Researcher: The target is a HEPN domain-containing protein from Candidatus Woesearchaeota, and the site is a mostly helical surface with adjoining loops. The binder is a nanobody, numbered sequentially along its chain.

Target sequence: MKFENALQNELVKKVSVDKLRAKSLLKASQQAILTASKIPKTESTFKSIVRELYEGLRQCCEAIGFIKGYKFNSHDCIAAFLKEILAEDTTANKFDRYRKLRNGINYYGDDVSKETVNEALIEIPKLTRELTKYCGELK

Starting nanobody: QVQLQESGGGLVQAGGSLRLSCKASGIIIKNYWMTWYRQAPGKERELVALIGPGGNTATVDSVKGRFTISRDNVQNTVYLEMNNLKPEDTAVYYCNAFGLFSIPEYWGQGTQVTVSS

Modelled complex:
Amino acid sequence: MKFENALQNELVKKVSVDKLRAKSLLKASQQAILTASKIPKTESTFKSIVRELYEGLRQCCEAIGFIKGYKFNSHDCIAAFLKEILAEDTTANKFDRYRKLRNGINYYGDDVSKETVNEALIEIPKLTRELTKYCGELK
Amino acid sequence: QVQLQESGGGLVQAGGSLRLSCKASGIIIKNYWMTWYRQAPGKERELVALIGPGGNTATVDSVKGRFTISRDNVQNTVYLEMNNLKPEDTAVYYCNAFGLFSIPEYWGQGTQVTVSS
């Protein structure tokens, strides 16, 4: 999906920069990823760990949206924002993969392997850390 | 001043074991994602293992079942237990600490691991 089409279809809206909302979302993002690091890693918790990690990554992206003057009404356009507005192609592709993984878990009841959980536990904290370069204005 | 001090590297025969240690000062490791990276000559530095603030661990596929990361919050030390070592595990191993947002990232100076055939 192109970001311009997401704007035209109101999947994302141009809004005034909102640093207070961005700070709140970053705090929630940090808490979600911290929570994922605390959940005991067992077959019964794999889905919960992935959900918390994705929530944290998404909230970080939404915070950057508010810093850049955008509000997302749908997760579907966040990868387009990362790719087209931030020029973060690799992060955009990884975000979209985790969005689809989380949708599979929630919508189709997909199982999650231990390997997928390990990959997410490594990758999502690093992606989120790297994205904080866009959050320097919140000092 | 923050310092990460690695130790426990050395020369070992293929199939052998080593335990690396990373003693931290100036930070409380349980508040960080603590990681081990390695860099072989002429290659990019690659992540090997991670332990999050809450205690969950993860390792990359290339060391699956052979390497285990752990920590001792009382001694403020992170470990990498390396078993069934292979020549391709030869590298400088680095300890790293990062937080998500307002906390700087810290690196140790590295410890050499050499696995002979």

How do they fit together?

Modeller: All structures and binding effects here are predictions, not measurements. The nanobody's CDR2 hydrogen-bonds to the target around Ser37, while CDR3 lays Phe98, Leu100 and Phe101 against the target helices bearing Gln30 and Arg129. Each step makes replacements in the nanobody and is judged against the parent sequence, the best design so far.

Researcher: Is the Phe101→His variant worth synthesizing if my goal is tighter binding?

Modeller: No, it is predicted to bind far worse. Phe101 rests against the target's Leu26, Gln30, Thr128 and Thr132, and with histidine the nanobody has no reliable placement. This patch probably prefers a nonpolar ring to a polar one.

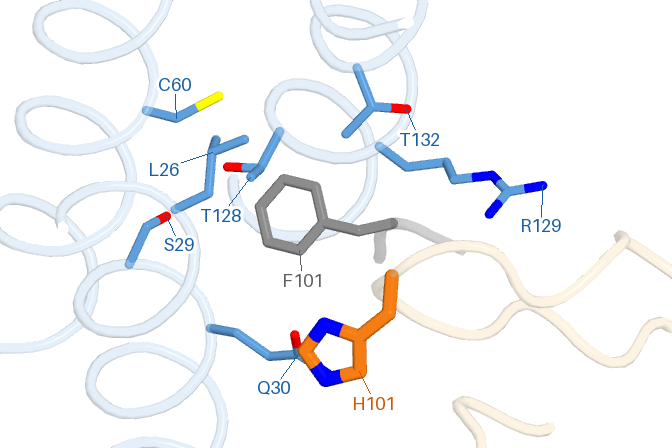
Phe101→His overlaid on the parent's pose, with the old side chain gray, the new one orange, and target residues including Leu26, Gln30 and Thr128 blue. Throughout, dashed lines are the polar contacts of just the one model drawn; the text counts only contacts that most of the models share.

Researcher: Any binding benefit from Gly54→Glu/Asn56→Trp/Phe101→His?

Modeller: None; it is a large predicted liability. In CDR2, Gly54 hydrogen-bonds through its backbone to target Ser37, and Asn56 bonds to the backbones of target Ala36, Ser37 and Ile39. The variant gives no trustworthy complex, but His101 is damaging alone, so this says little about the other replacements.

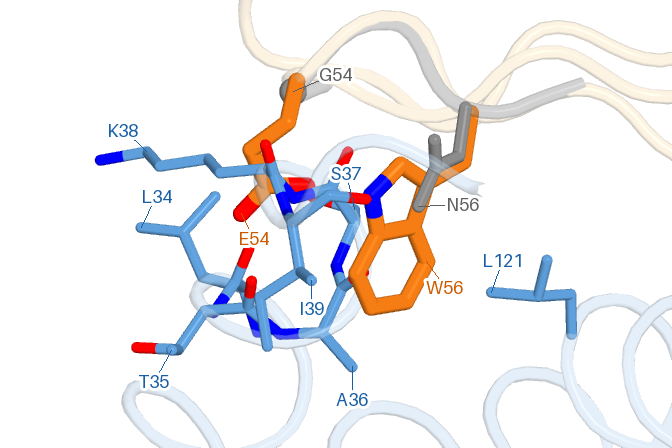
Asn56→Trp and Gly54→Glu overlaid on the parent's pose, beside target Ala36, Ser37, Ile39 and Leu121.

Researcher: Would the Ile28→Leu variant bind weaker than the parent sequence, or stronger?

Modeller: Stronger, by prediction, so Leu28 is carried forward. Neither side chain at this CDR1 position keeps a consistent contact with the target, and elsewhere Phe101 loses its contact with target Thr128. The contacts don't explain the gain.

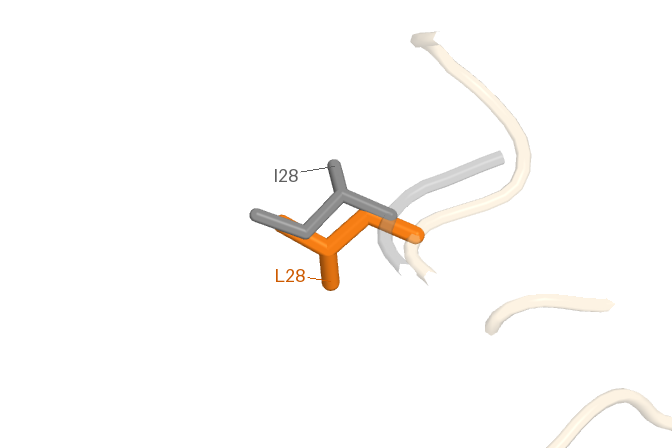
Ile28→Leu, with no target residue near enough to draw.

Researcher: Is Thr57→Asp/Thr59→Ser/Phe98→Val worth making for tighter binding?

Modeller: No, expect much weaker binding. In CDR2, Asp57 keeps the backbone hydrogen bond to target Lys41, and position 59 only grazes the target either way. In CDR3, Phe98 spans target Pro125, Lys126 and Arg129, whereas valine reaches only Arg129. The nanobody's Trp33 does gain contact with target Ser37. Losing the broad ring may be the cost, though no replacement is isolated.

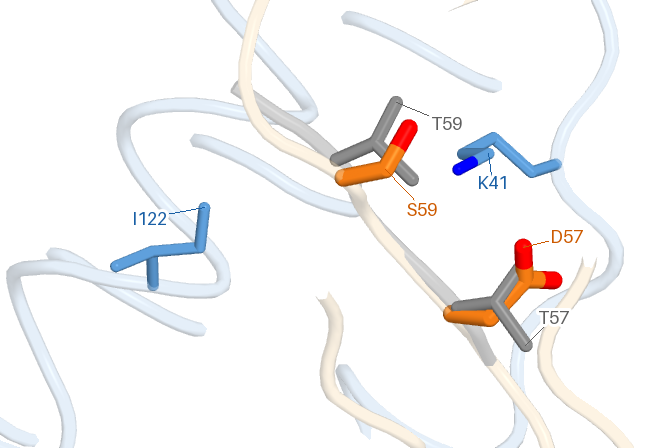
Thr57→Asp and Thr59→Ser, with target Lys41 and Ile122.

Researcher: Any benefit from Trp33→Phe?

Modeller: None. In this parent sequence it is a severe predicted liability. Trp33, in CDR1, lies against the target's Ile33 and Pro125, and the variant has no dependable binding position. Phenylalanine is also aromatic and hydrophobic, so those contacts alone don't explain such a drop.

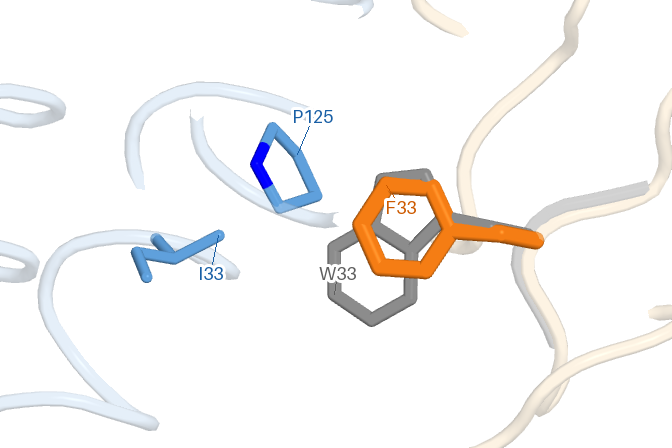
Trp33→Phe overlaid on the parent's pose, with target Ile33 and Pro125.

Researcher: Would Gly54→Ala bind weaker or stronger?

Modeller: Much weaker, the predictions say. Glycine's backbone bonds to target Ser37, and adding just a methyl group leaves the complex uncertain. There may be no room for a side chain, or the loop may need backbone angles that only glycine adopts easily.

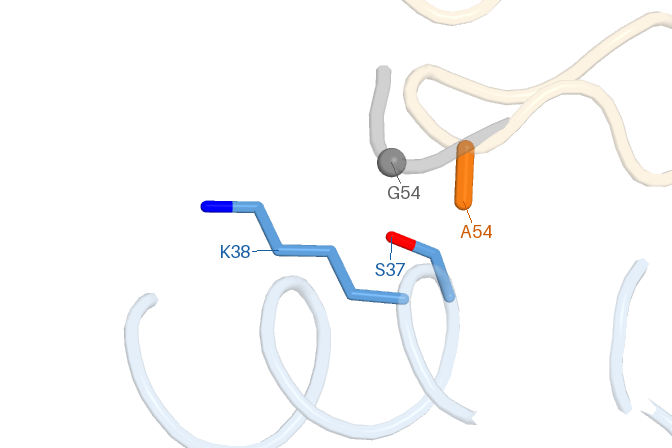
Gly54→Ala, with target Ser37 and Lys38.

Researcher: Is Gly54→Leu/Ala58→Val worth synthesizing?

Modeller: No, its computed binding is far worse, with no convincing fit. Leucine displaces the glycine at target Ser37, while valine enlarges a CDR2 side chain that sits against target Asn118 and Ile122. Given the alanine result, losing Gly54 could be enough, leaving valine's effect unknown.

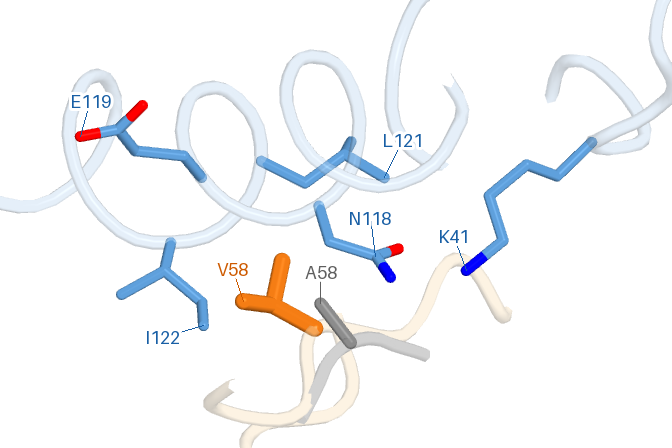
Ala58→Val overlaid on the parent's pose, near target Asn118, Leu121 and Ile122.

Researcher: Any binding benefit from Trp33→Gly/Ala58→Val/Phe101→Gln?

Modeller: None; predicted binding falls sharply, and the new contacts can't be assigned. Glycine removes the ring covering target Ile33 and Pro125, glutamine puts a polar group where Phe101 meets target Leu26, Thr132 and Cys135, and valine adds bulk beside target Ile122. Lost hydrophobic contact is a plausible cause, but the blame can't be divided.

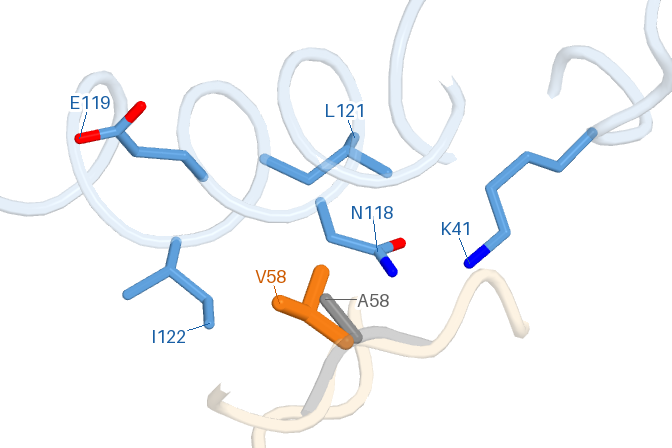
Ala58→Val overlaid on the parent's pose, with target Lys41, Asn118 and Ile122 among its neighbours.

Researcher: Would Trp33→Phe/Gly99→Lys/Ile103→Leu bind weaker than the parent sequence, or stronger?

Modeller: Stronger, as modelled, and all three join the parent sequence. Phe33 keeps tryptophan's contacts with target Ile33 and Pro125, and CDR3 positions 99 and 103 keep their backbone bonds to target Arg129. Ala58 gains target Leu121 and Phe101 gains target Cys60 and Thr128, while Phe98 loses target Lys126. Since Phe33 alone fares badly, its effect appears to depend on its companions, perhaps through how the loops settle.

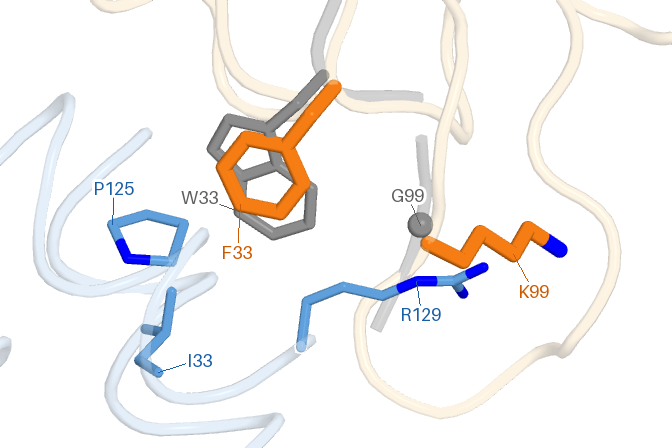
Trp33→Phe and Gly99→Lys, with target Ile33, Pro125 and Arg129.

Researcher: Is Gly54→Leu/Thr59→Leu worth making?

Modeller: No, it is expected to bind far worse. Thr59 only brushes target Asn118 and Ile122, whereas Gly54 bonds to target Ser37. The variant has no reliable placement, and losing glycine is again the likelier cause.

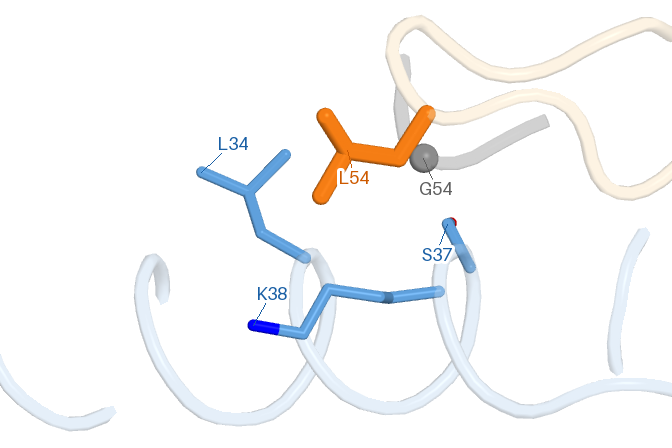
Gly54→Leu, with target Leu34, Ser37 and Lys38.

Researcher: Any benefit from Asn56→Glu/Leu100→Tyr/Ser102→Leu?

Modeller: None; it is a major predicted liability, with no clear binding geometry. Glutamate brings a charge to where Asn56 meets the target's backbone and Leu121. Tyrosine may crowd the space Leu100 fills among target Gln30, Ile33, Pro125 and Thr128. Ser102, in CDR3, bonds to target Arg129 through its backbone, which leucine could in principle do too. Their effects can't be separated.

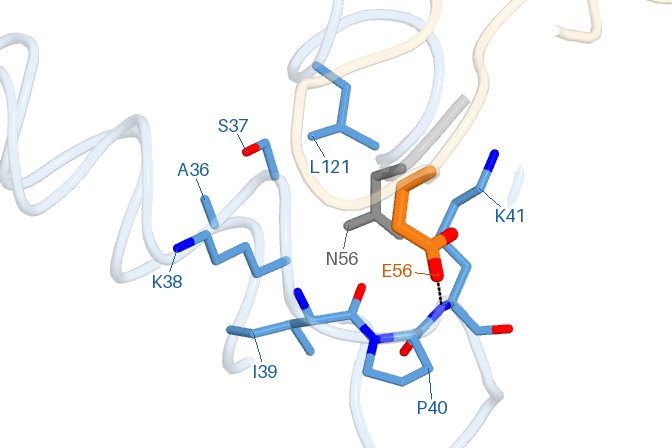
Asn56→Glu, near target Ala36, Ser37, Ile39, Lys41 and Leu121.

Researcher: Would Leu103→Ile bind weaker or stronger?

Modeller: Probably neither; predicted binding is roughly equal, so Leu103 stays. Its backbone bond to target Arg129 gives way to a glancing contact, suggesting that bond is dispensable. This variant also differs from the poor Trp33→Phe variant only by Lys99, which points to Lys99 as what makes Phe33 workable.

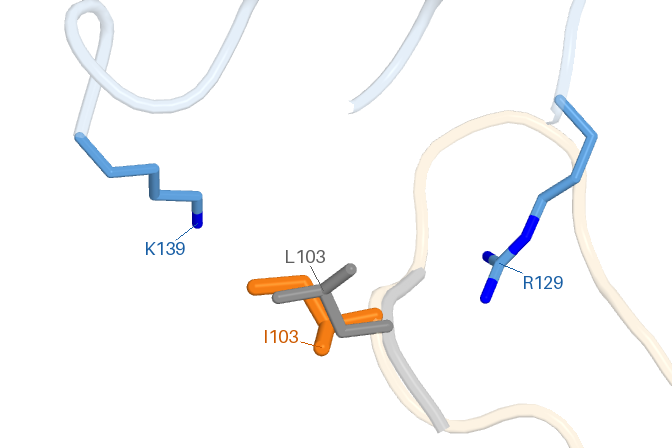
Leu103→Ile, with target Arg129 and Lys139.

Researcher: Is Asn56→Ile/Ser102→Val worth synthesizing?

Modeller: Yes, likely so: predicted binding improves, and both enter the parent sequence. Ile56 gives up asparagine's bonds to target Ala36 and Ile39 but keeps the backbone bond to Ser37, and its packing extends from target Ser37 and Leu121 to Lys41 and Ile49. Val102 retains the backbone bond to target Arg129, while Leu103 loses its own. Leu100 gains a backbone bond to target Gln30 and contact with Arg129, and Phe101 reaches target Cys135. Better hydrophobic filling at position 56 may be the reason, but Val102 could contribute.

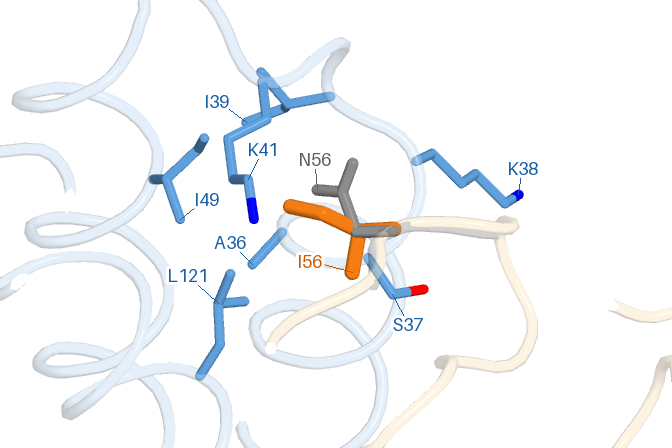
Asn56→Ile, near target Ser37, Lys41, Ile49 and Leu121.

Researcher: Any binding benefit from Phe101→Tyr?

Modeller: None; it is modelled to bind worse. Tyrosine gains a hydrogen bond to target Ser29 and contact with Thr132, but loses target Cys135 and Leu138, including the backbone bond to Leu138. Leu100 loses its bond to target Gln30 and contact with Arg129, and Leu103 loses a backbone bond to target Glu137. Accommodating the hydroxyl seems to shift CDR3 at a cost the new bond doesn't repay.

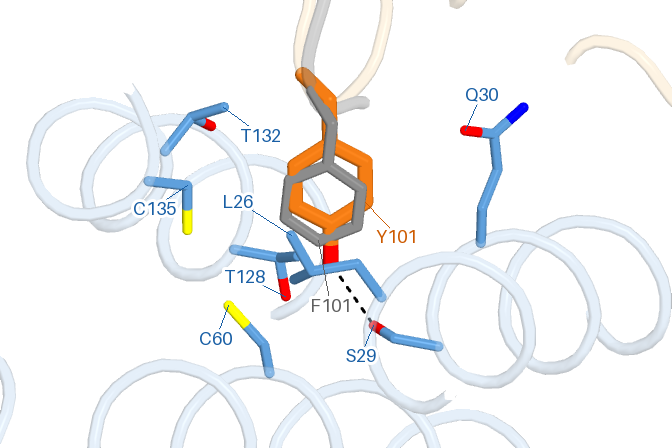
Phe101→Tyr, near target Leu26, Ser29, Cys60, Thr132 and Cys135.

Researcher: Would Phe33→Leu/Leu100→Pro bind weaker or stronger?

Modeller: Far weaker, by prediction, with no dependable complex. Leucine removes the aromatic face against target Ile33 and Pro125. Proline constrains the backbone and shortens the reach of position 100, which touches those same target residues and bonds to Gln30. Either could be responsible.

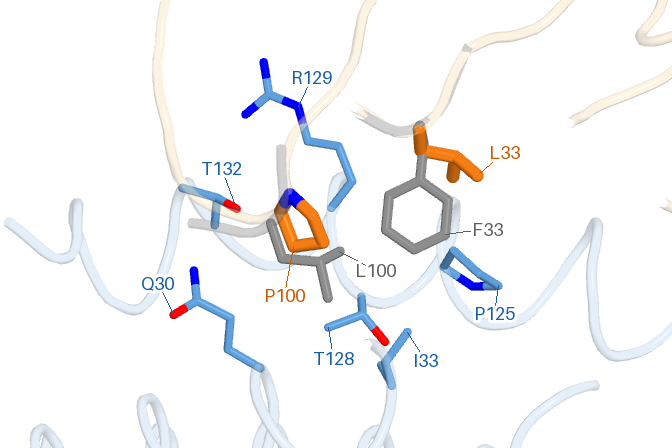
Leu100→Pro and Phe33→Leu overlaid on the parent's pose, near target Gln30, Ile33, Pro125 and Arg129.

Researcher: Which design is best overall?

Modeller: The one carrying Ile28→Leu/Trp33→Phe/Asn56→Ile/Gly99→Lys/Ser102→Val/Ile103→Leu. It is predicted to bind far better than the starting nanobody, with a confidently modelled interface.

Final nanobody: QVQLQESGGGLVQAGGSLRLSCKASGILIKNYFMTWYRQAPGKERELVALIGPGGITATVDSVKGRFTISRDNVQNTVYLEMNNLKPEDTAVYYCNAFKLFVLPEYWGQGTQVTVSS

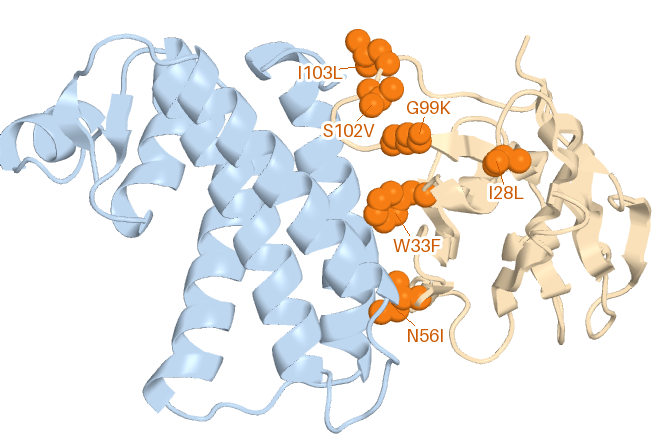
The whole final complex, with the target pale blue, the nanobody pale orange, and side chains that differ from the start as orange spheres.

Researcher: What does this target want from a binder?

Modeller: The predictions favor hydrophobic packing framed by backbone hydrogen bonds. In CDR2, positions 54 to 57 offer their backbones to target Ser37 and Lys41, with glycine preferred at 54. Isoleucine suits 56, at least alongside Val102. Small Ala58 and framework Leu47 and Leu50 cover target Ile122, and the nanobody's Lys64 forms a salt bridge with target Glu115.

They also favor an aromatic ring at nanobody position 33 against target Ile33 and Pro125, with phenylalanine succeeding only in designs that carry Lys99. In CDR3, the preferred side chains are Phe98 and Leu100 near target Pro125 and Arg129, and Phe101 among target Leu26, Cys60, Cys135 and Leu138. Position 103 appears to accept leucine or isoleucine.

The clearest things to avoid are a side chain at 54 and a polar ring at 101. Shrinking Phe98, enlarging Ala58, replacing Leu100 or removing the ring at 33 also looks risky, though that evidence comes only from combined replacements.